Substitutions in a minibinder against an Lrp/AsnC regulator

The starting design is a 71-residue minibinder that lays two helices against an Lrp/AsnC family transcriptional regulator from Pseudomonadota. Every structure and binding outcome here comes from computation, and none from experiment.

Target sequence: MPTMSLDRIDRKILSALQDDNKITNLELAERIGISPPACLRRVKALRNQKIIEGDISLINPTALGKQITVVIEIVVARAGTNVVDKVKRKMLTTPEVSQCYLVTGDTDFIVIAQLKDMEAYEAFLERTFYNDPIIETMTSLVVVNRVKFNPKLDIPIDD

Starting design: PSEEELDALKARLAALEERLNQLMRELEALPGGPETEAARMAVANAQTQTMNAVFGTYKRIGRVRAELARQ

Backbone model:
């Protein structure tokens, strides 16, 4: 959990970094209205506290060729102990899985995966099954269009 | 369950894998954009159905193997 509250300056920093993470510290400090050393200290603190969890580039998947994206609905087996934690651990270590959500309702997990080919799909099944048949059903839905993907958060500047 | 059932399930899995490979080639032949969206949806639906059948076949193979090992 964060150990400090975010002030207005922190919120301005976070908003600016979401819009352009390539902004230099000098440019950021000018935009925010603080000294470059103060800006650097605030950004470092936000990273150290994991308020800024990391930095990535978003890649257009079609530039990588023939991958498909699937949405996978998983229902776990009712028998057994720690079945949910076992699925969590498997999803965390599965390279084809980019997102995994434990959800309410009749489905237990929603998983987003990128599959290169049938061999990758079979390897995913084997990793999920062979040691512990904890998955009762797995239903795949192939993504035809990525209509919207926006990981940015709305960051209120005012209290 | 029998060894014949297991062999039939393995043959079905191989056929489903070949079908997925063919569907991947069909998708590759379709350019993106609105003119091909209906065709791409049809291929994607077939991919979904085939992927779900692969999962079901894998699960059945595992069950049959376990039953045969107990015999």
């Amino acid at each position: 959990m964060p150990t400090m509250s975010l002030d207005r300056i922190d919120r301005k920093i976070l908003s600016a970094l979401q819009d352009d993470n390539k902004i230099t510290n000098l440019e950021l400090a000018e935009r925010i209205g603080i000294s470059p050393p103060a800006c650097l200290r605030r950004v470092k603190a936000l990273r150290n506290q994991k308020i800024i969890e990391g930095d990535i580039s978003l890649i257009n998947p079609t530039a990588l060729g023939k991958q498909i994206t699937v949405v996978i609905e998983i229902v776990v087996a009712r028998a057994g102990t720690n079945v949910v934690d076992k699925v969590k651990r498997k999803m965390l270590t599965t390279p084809e899985v980019s997102q995994c959500y434990l959800v309410t309702g009749d489905t237990d997990f929603i998983v987003i995966a990128q599959l290169k080919d049938m061999e990758a799909y079979e390897a995913f099944l084997e990793r999920t099954f062979y040691n512990d048949p904890i998955i009762e059903t797995m239903t795949s839905l192939v993504v035809v269009n990525r209509v919207k993907f926006n990981p940015k958060l709305d960051i209120p500047i005012d209290d | 369950p029998s060894e014949e059932e297991l062999d039939a399930l393995k043959a079905r899995l191989a056929a489903l894998e070949e079908r997925l490979n063919q569907l991947m080639r069909e998708l590759e032949a379709l350019p993106g954009g609105p003119e091909t969206e209906a065709a791409r949806m049809a291929v994607a639906n077939a991919q979904t159905q085939t992927m779900n059948a692969v999962f079901g076949t894998y699960k059945r193979i595992g069950r049959v193997r376990a039953e045969l090992a107990r015999q």

The binder's second helix follows the target's strands, where Thr48 and Asn52 hydrogen-bond to the backbone of target Val142 and Ser140, while Met51 and Phe55 rest on largely nonpolar surfaces. The first helix reaches target Lys66, Met118 and Glu122. Throughout, residues cited with numbers below 60 are the binder's, and the rest are the target's.

The first round is E37Y+M51L. Glu37 grazes target Asn145, and Met51 sits against Val70, Tyr121, Ser140 and Val142. True or false: the pair changes binding very little. False; predicted binding deteriorates, so the start remains the working design. The variant has no reliable pose to show which substitution is responsible.

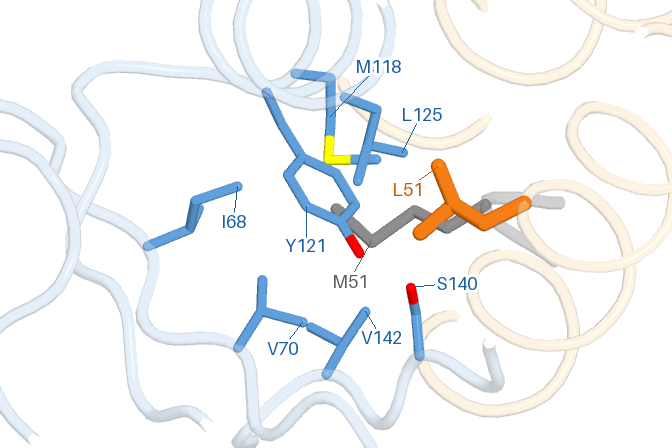
M51L near target Val70, Tyr121 and Val142, with the old side chain gray, the new one orange and target residues blue. Here and below, any dashes link polar atoms that lie close in one sampled model; the description keeps to bonds found in a majority of the models.

Met24, on the first helix, only brushes target Lys66, Ile68 and Lys116. Is M24F harmful or helpful to the complex? Helpful, in the prediction, and it joins the working design. Phe24 lies against Ile68 and the stretch from Leu115 to Met118. Its broad, rigid ring probably covers a surface that flexible methionine only skims.

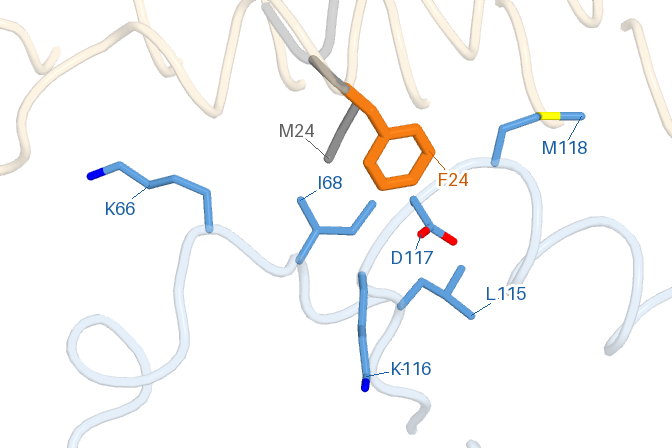
M24F beside target Ile68, Leu115, Lys116 and Met118.

F24N trades that ring, with its contacts around Ile68 and Met118, for a small amide. Is it affinity-enhancing, affinity-reducing or affinity-neutral? It is predicted to be strongly reducing, so Phe24 stays. No dependable pose emerges, and asparagine is presumably too short and polar for this patch.

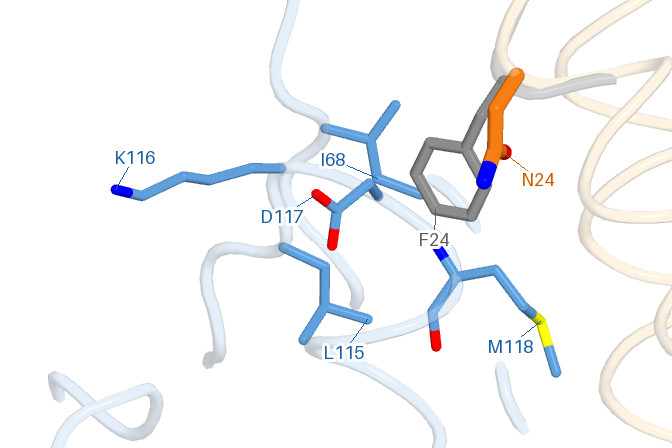
F24N overlaid on the earlier pose, with target Ile68, Leu115 and Met118.

In the working design, Val54 touches target Tyr121, and Tyr58 scarcely reaches Phe129 and Tyr130. Would V54I+Y58L outcompete it? Yes, it is expected to, and both substitutions carry forward. Ile54 keeps the Tyr121 contact, while Leu58 settles against Phe129 and Tyr130. Leucine may fit these rings better than bulky tyrosine, though either substitution could supply the gain.

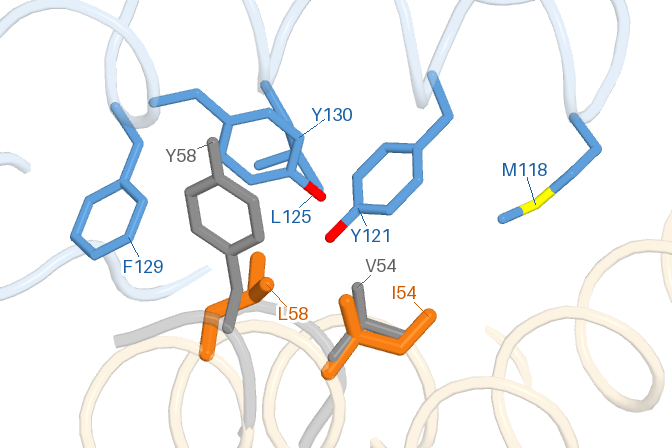
V54I and Y58L with target Tyr121, Phe129 and Tyr130.

L20F+N21V alters two neighbours that touch target Met118, with Leu20 also meeting Tyr121. True or false: binding hardly changes. False; predicted binding falls sharply, and the pair is dropped. The new residues keep the same partners, but Leu58 and Lys59 lose target Phe129. The added bulk may disturb how the helices sit.

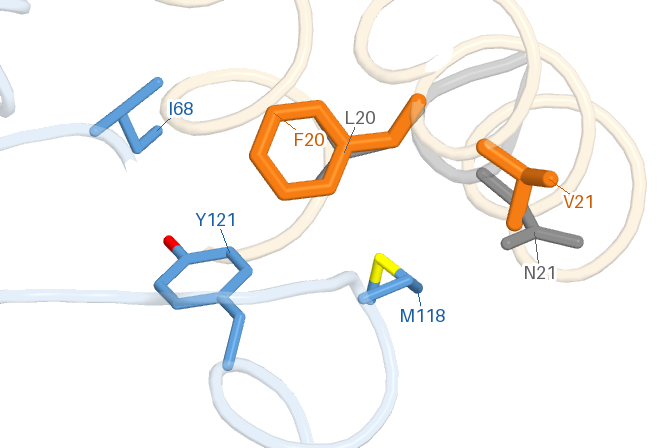
L20F and N21V with target Ile68, Met118 and Tyr121.

Next comes E28D+M51Y. Glu28 grazes target Lys66, while Met51 contacts Val70, Tyr121 and Ser140 and makes a backbone hydrogen bond to Tyr121. Is the pair harmful or helpful? Very harmful, as modelled, and it is set aside. There is no convincing pose. Tyrosine may crowd the methionine's site, but its effect is not isolated.

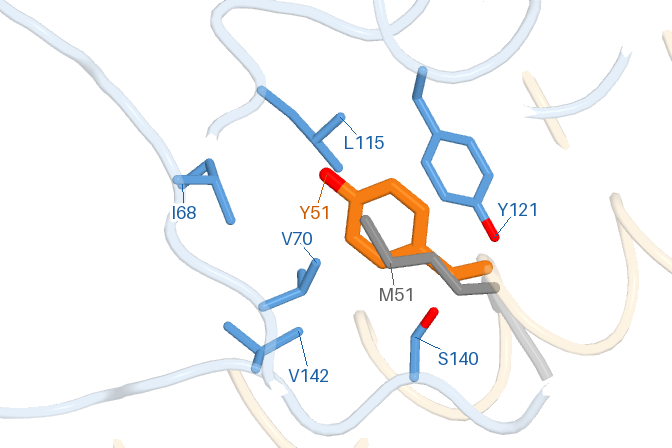
M51Y among target Val70, Tyr121, Ser140 and Val142.

E28Y puts an aromatic ring where Glu28 brushes target Lys66. Does it enhance affinity, reduce it or leave it alone? Predicted affinity is about the same, so Glu28 remains. Tyr28 hydrogen-bonds to the backbone of Lys66, Gln67 and Lys116. However, Leu30 loses its backbone bond to Lys66 and Gln47 leaves Ile68, which may cancel the benefit.

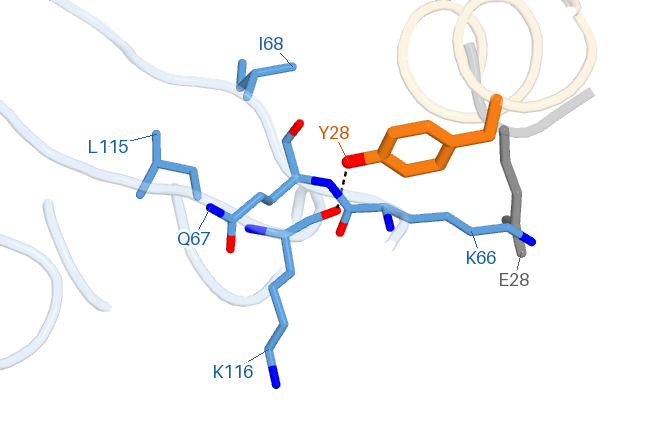
E28Y beside target Lys66, Gln67 and Lys116.

Glu17 touches target Met118 near the similarly charged Glu122, and Leu58 rests on Phe129 and Tyr130. Would E17K+L58M outcompete the working design? Plausibly not; the predictions look evenly matched, and nothing is kept. Lys17 forms a salt bridge with Glu122, but Met58 leaves both rings and only skims Leu125. Better charge pairing may offset poorer packing.

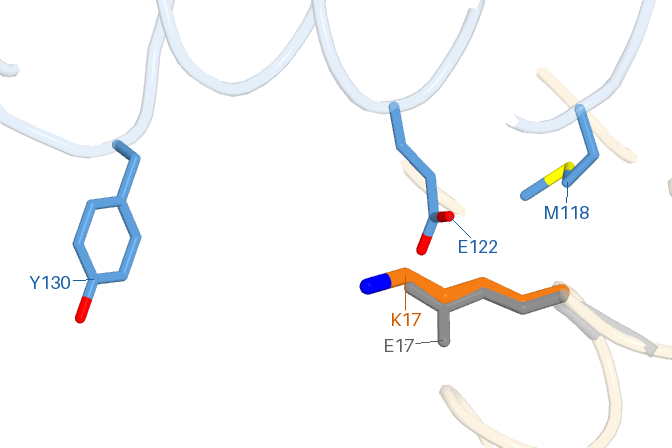
E17K with target Met118, Glu122 and Tyr130.

F24M+N52L replaces the ring lying on target Ile68 and Met118, along with the amide bonded to the Ser140 backbone. True or false: this makes little difference. False; computed binding is far worse, with no trustworthy pose, and the pair is discarded. Methionine has already fared worse at position 24, and leucine's side chain cannot hydrogen-bond, so both may contribute.

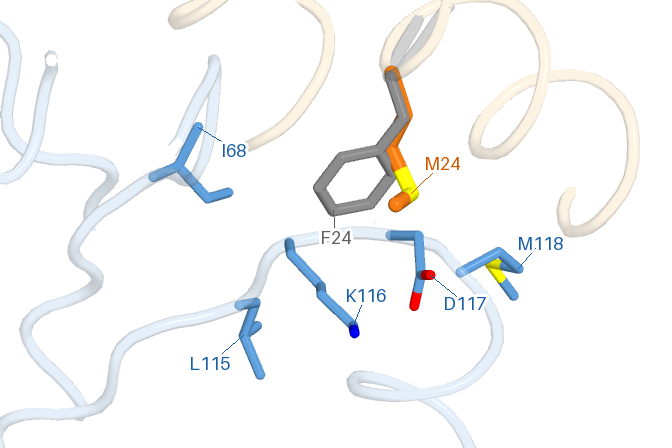
F24M overlaid on the earlier pose, with target Ile68, Lys116 and Met118.

E17R+N52Q reverses the charge near target Met118 and Glu122 and lengthens the amide that bonds to Ser140. Does it harm or help? It is predicted to do great harm and is not kept. Arg17 pairs with Glu126, Gln52 bonds to Thr139 instead, and the pose shifts, with Phe24 losing Leu115 and Lys116. Either longer side chain could be drawing the binder out of position.

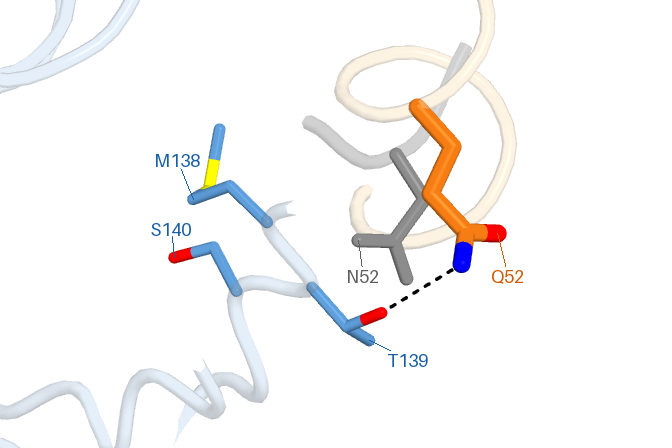
N52Q beside target Met138, Thr139 and Ser140.

Now M51L comes alone, at the site formed by target Val70, Tyr121 and Ser140. Is it affinity-enhancing, reducing or neutral? Strongly reducing, by computation, so Met51 stays. Leu51 still touches Tyr121 and Ser140 but loses Val70 and the backbone bond to Tyr121. Branched leucine apparently lacks the reach of slender methionine.

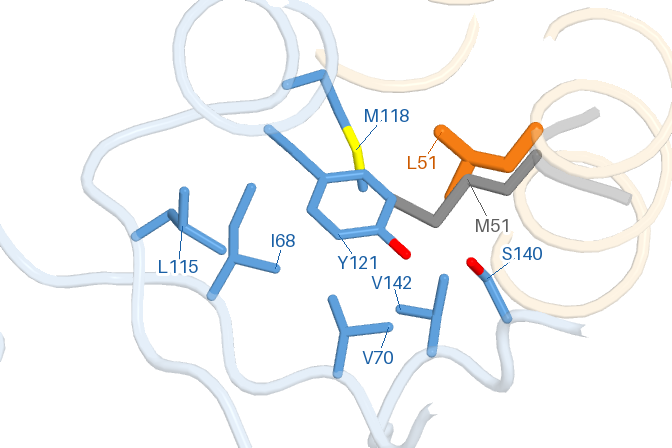
M51L among target Val70, Tyr121 and Ser140.

Glu28 still barely meets target Lys66, and Gln47 leans on Ile68. Would E28Y+Q47M outcompete the working design? The prediction says yes, and the variant takes its place. Tyr28 lies along Lys66, Gln67 and Lys116, bonding to the backbone of the latter two. Met47 only brushes Ile68 and Val142, while Met51 gains Val142. Since E28Y alone is neutral, Met47 seems to matter, by itself or with Tyr28, though its sparse contacts do not explain how.

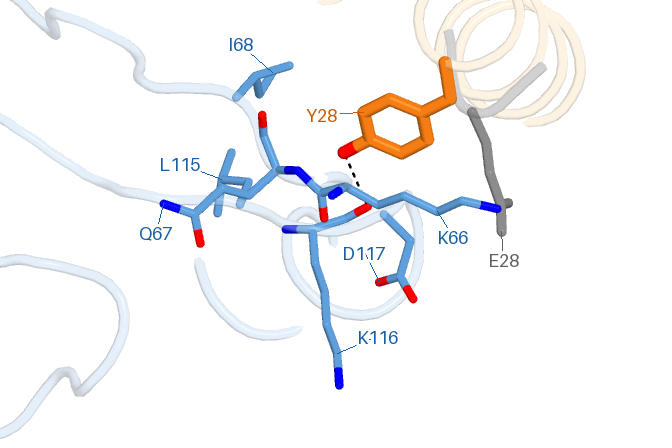
E28Y with target Lys66, Gln67, Ile68 and Lys116.

E37F replaces a glutamate in faint contact with target Val144 and Asn145. True or false: binding changes very little. True, as predicted, and Glu37 is retained. Phe37 does rest on Val144, but this loop contact is probably too peripheral to add much.

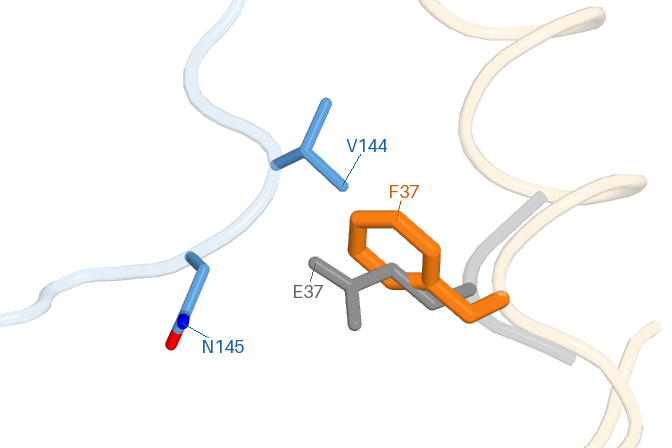
E37F beside target Val144 and Asn145.

Tyr28 bonds to the backbone of target Gln67 and Lys116, while Thr48 touches Leu141 and bonds to the Val142 backbone. Is Y28D+T48I harmful or helpful? Severely harmful in the model, so neither is adopted. Asp28 finds no lasting partner, and Ile48 meets Met118, Tyr121, Ser140 and Val142 without a hydrogen bond. Losing polar anchors on both helices is a likely cause.

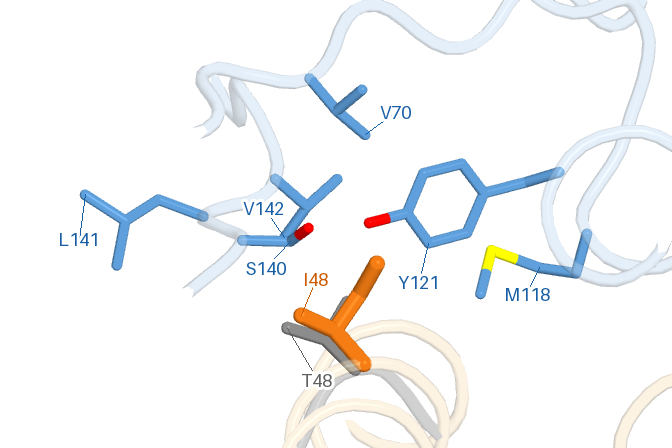
T48I with target Tyr121, Leu141 and Val142, the old binder overlaid on the new pose.

T48L+F55L replaces the same threonine together with Phe55, which spans target Phe129 and Ile135 through Met138. Would you class it as enhancing, reducing or neutral? Expected affinity is greatly reduced, and the working design stands. No clear pose forms. The missing hydroxyl, the missing ring or both could be responsible.

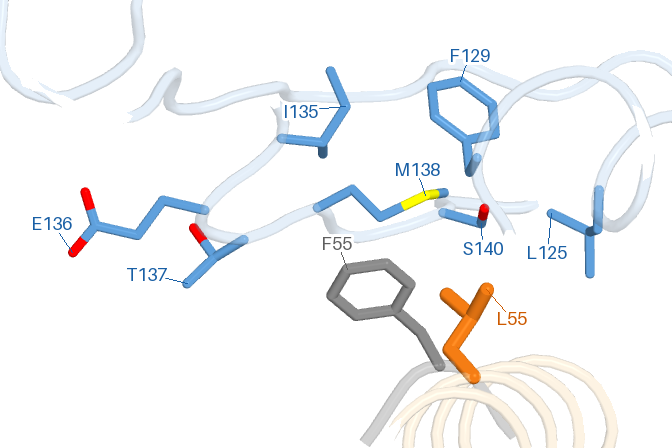
F55L among target Phe129, Ile135, Thr137 and Met138.

L58V shortens the side chain resting on target Phe129 and Tyr130. Would it outcompete the working design? Probably not; the two are modelled as about equal, and Leu58 stays. Val58 touches both rings, suggesting that either branched aliphatic residue suffices.

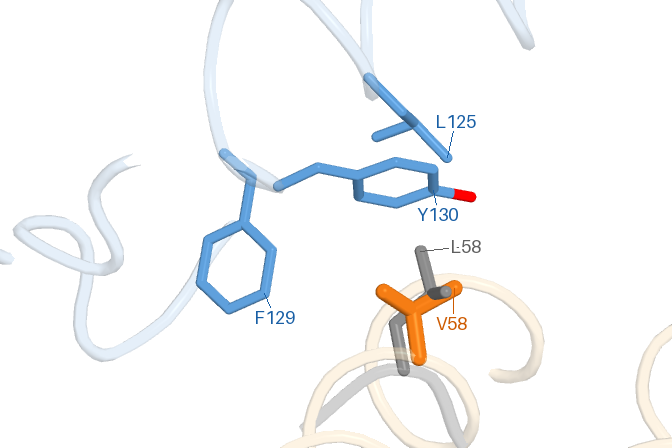
L58V with target Leu125, Phe129 and Tyr130.

Glu37 skims target Val144 and Asn145, while Asn52 touches Thr139 and bonds to the Ser140 backbone. True or false: E37R+N52L leaves binding much the same. False; predicted binding weakens, and the pair is dropped. Arg37 grazes Val144, Leu52 hardly reaches Met138 and Thr139, and Met51 loses Val70. The lost Ser140 bond is a plausible cause, although arginine may share the blame.

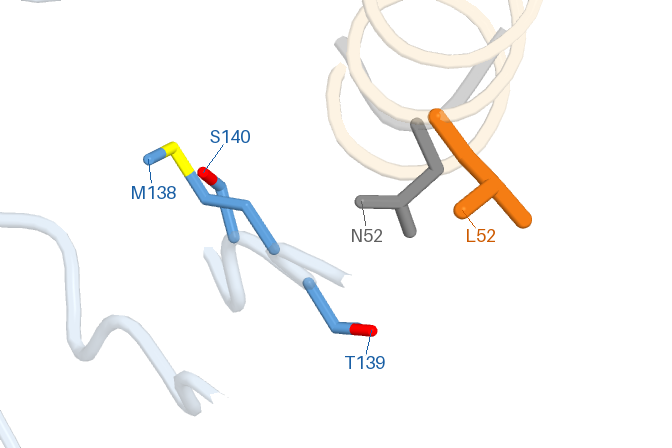
N52L beside target Met138, Thr139 and Ser140.

The best design overall carries M24F+E28Y+Q47M+V54I+Y58L. It has a confidently modelled interface and is predicted to bind far better than the start.

Final design: PSEEELDALKARLAALEERLNQLFRELYALPGGPETEAARMAVANAMTQTMNAIFGTLKRIGRVRAELARQ

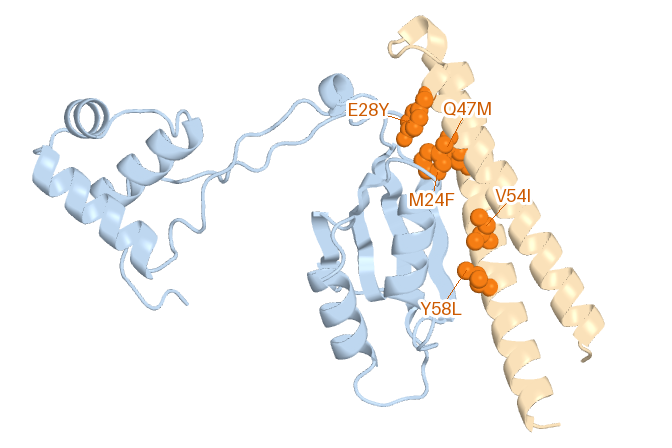
The final complex, with the target pale blue, the binder pale orange and side chains that differ from the start as orange spheres.

For this target, the predictions favor nonpolar packing around short polar side chains that bond to the strand backbone. On the binder's second helix, that means Thr48 and Asn52 facing target Val142 and Ser140, an unbranched Met51 reaching Val70, and Phe55 beside Phe129. They also favor a branched aliphatic residue at 58, with Ile54 alongside. On the first helix they favor an aromatic Phe24 against target Ile68 and Met118, and Tyr28 when accompanied by Met47. Changes at 17 and 37 show no net gain in the variants tried.

The clearest things to avoid are leucine at 51 and a small polar residue at 24. Replacing Thr48, Asn52 or Phe55, or altering Leu20 and Asn21 together, also looks unfavorable, though that evidence comes only from paired substitutions.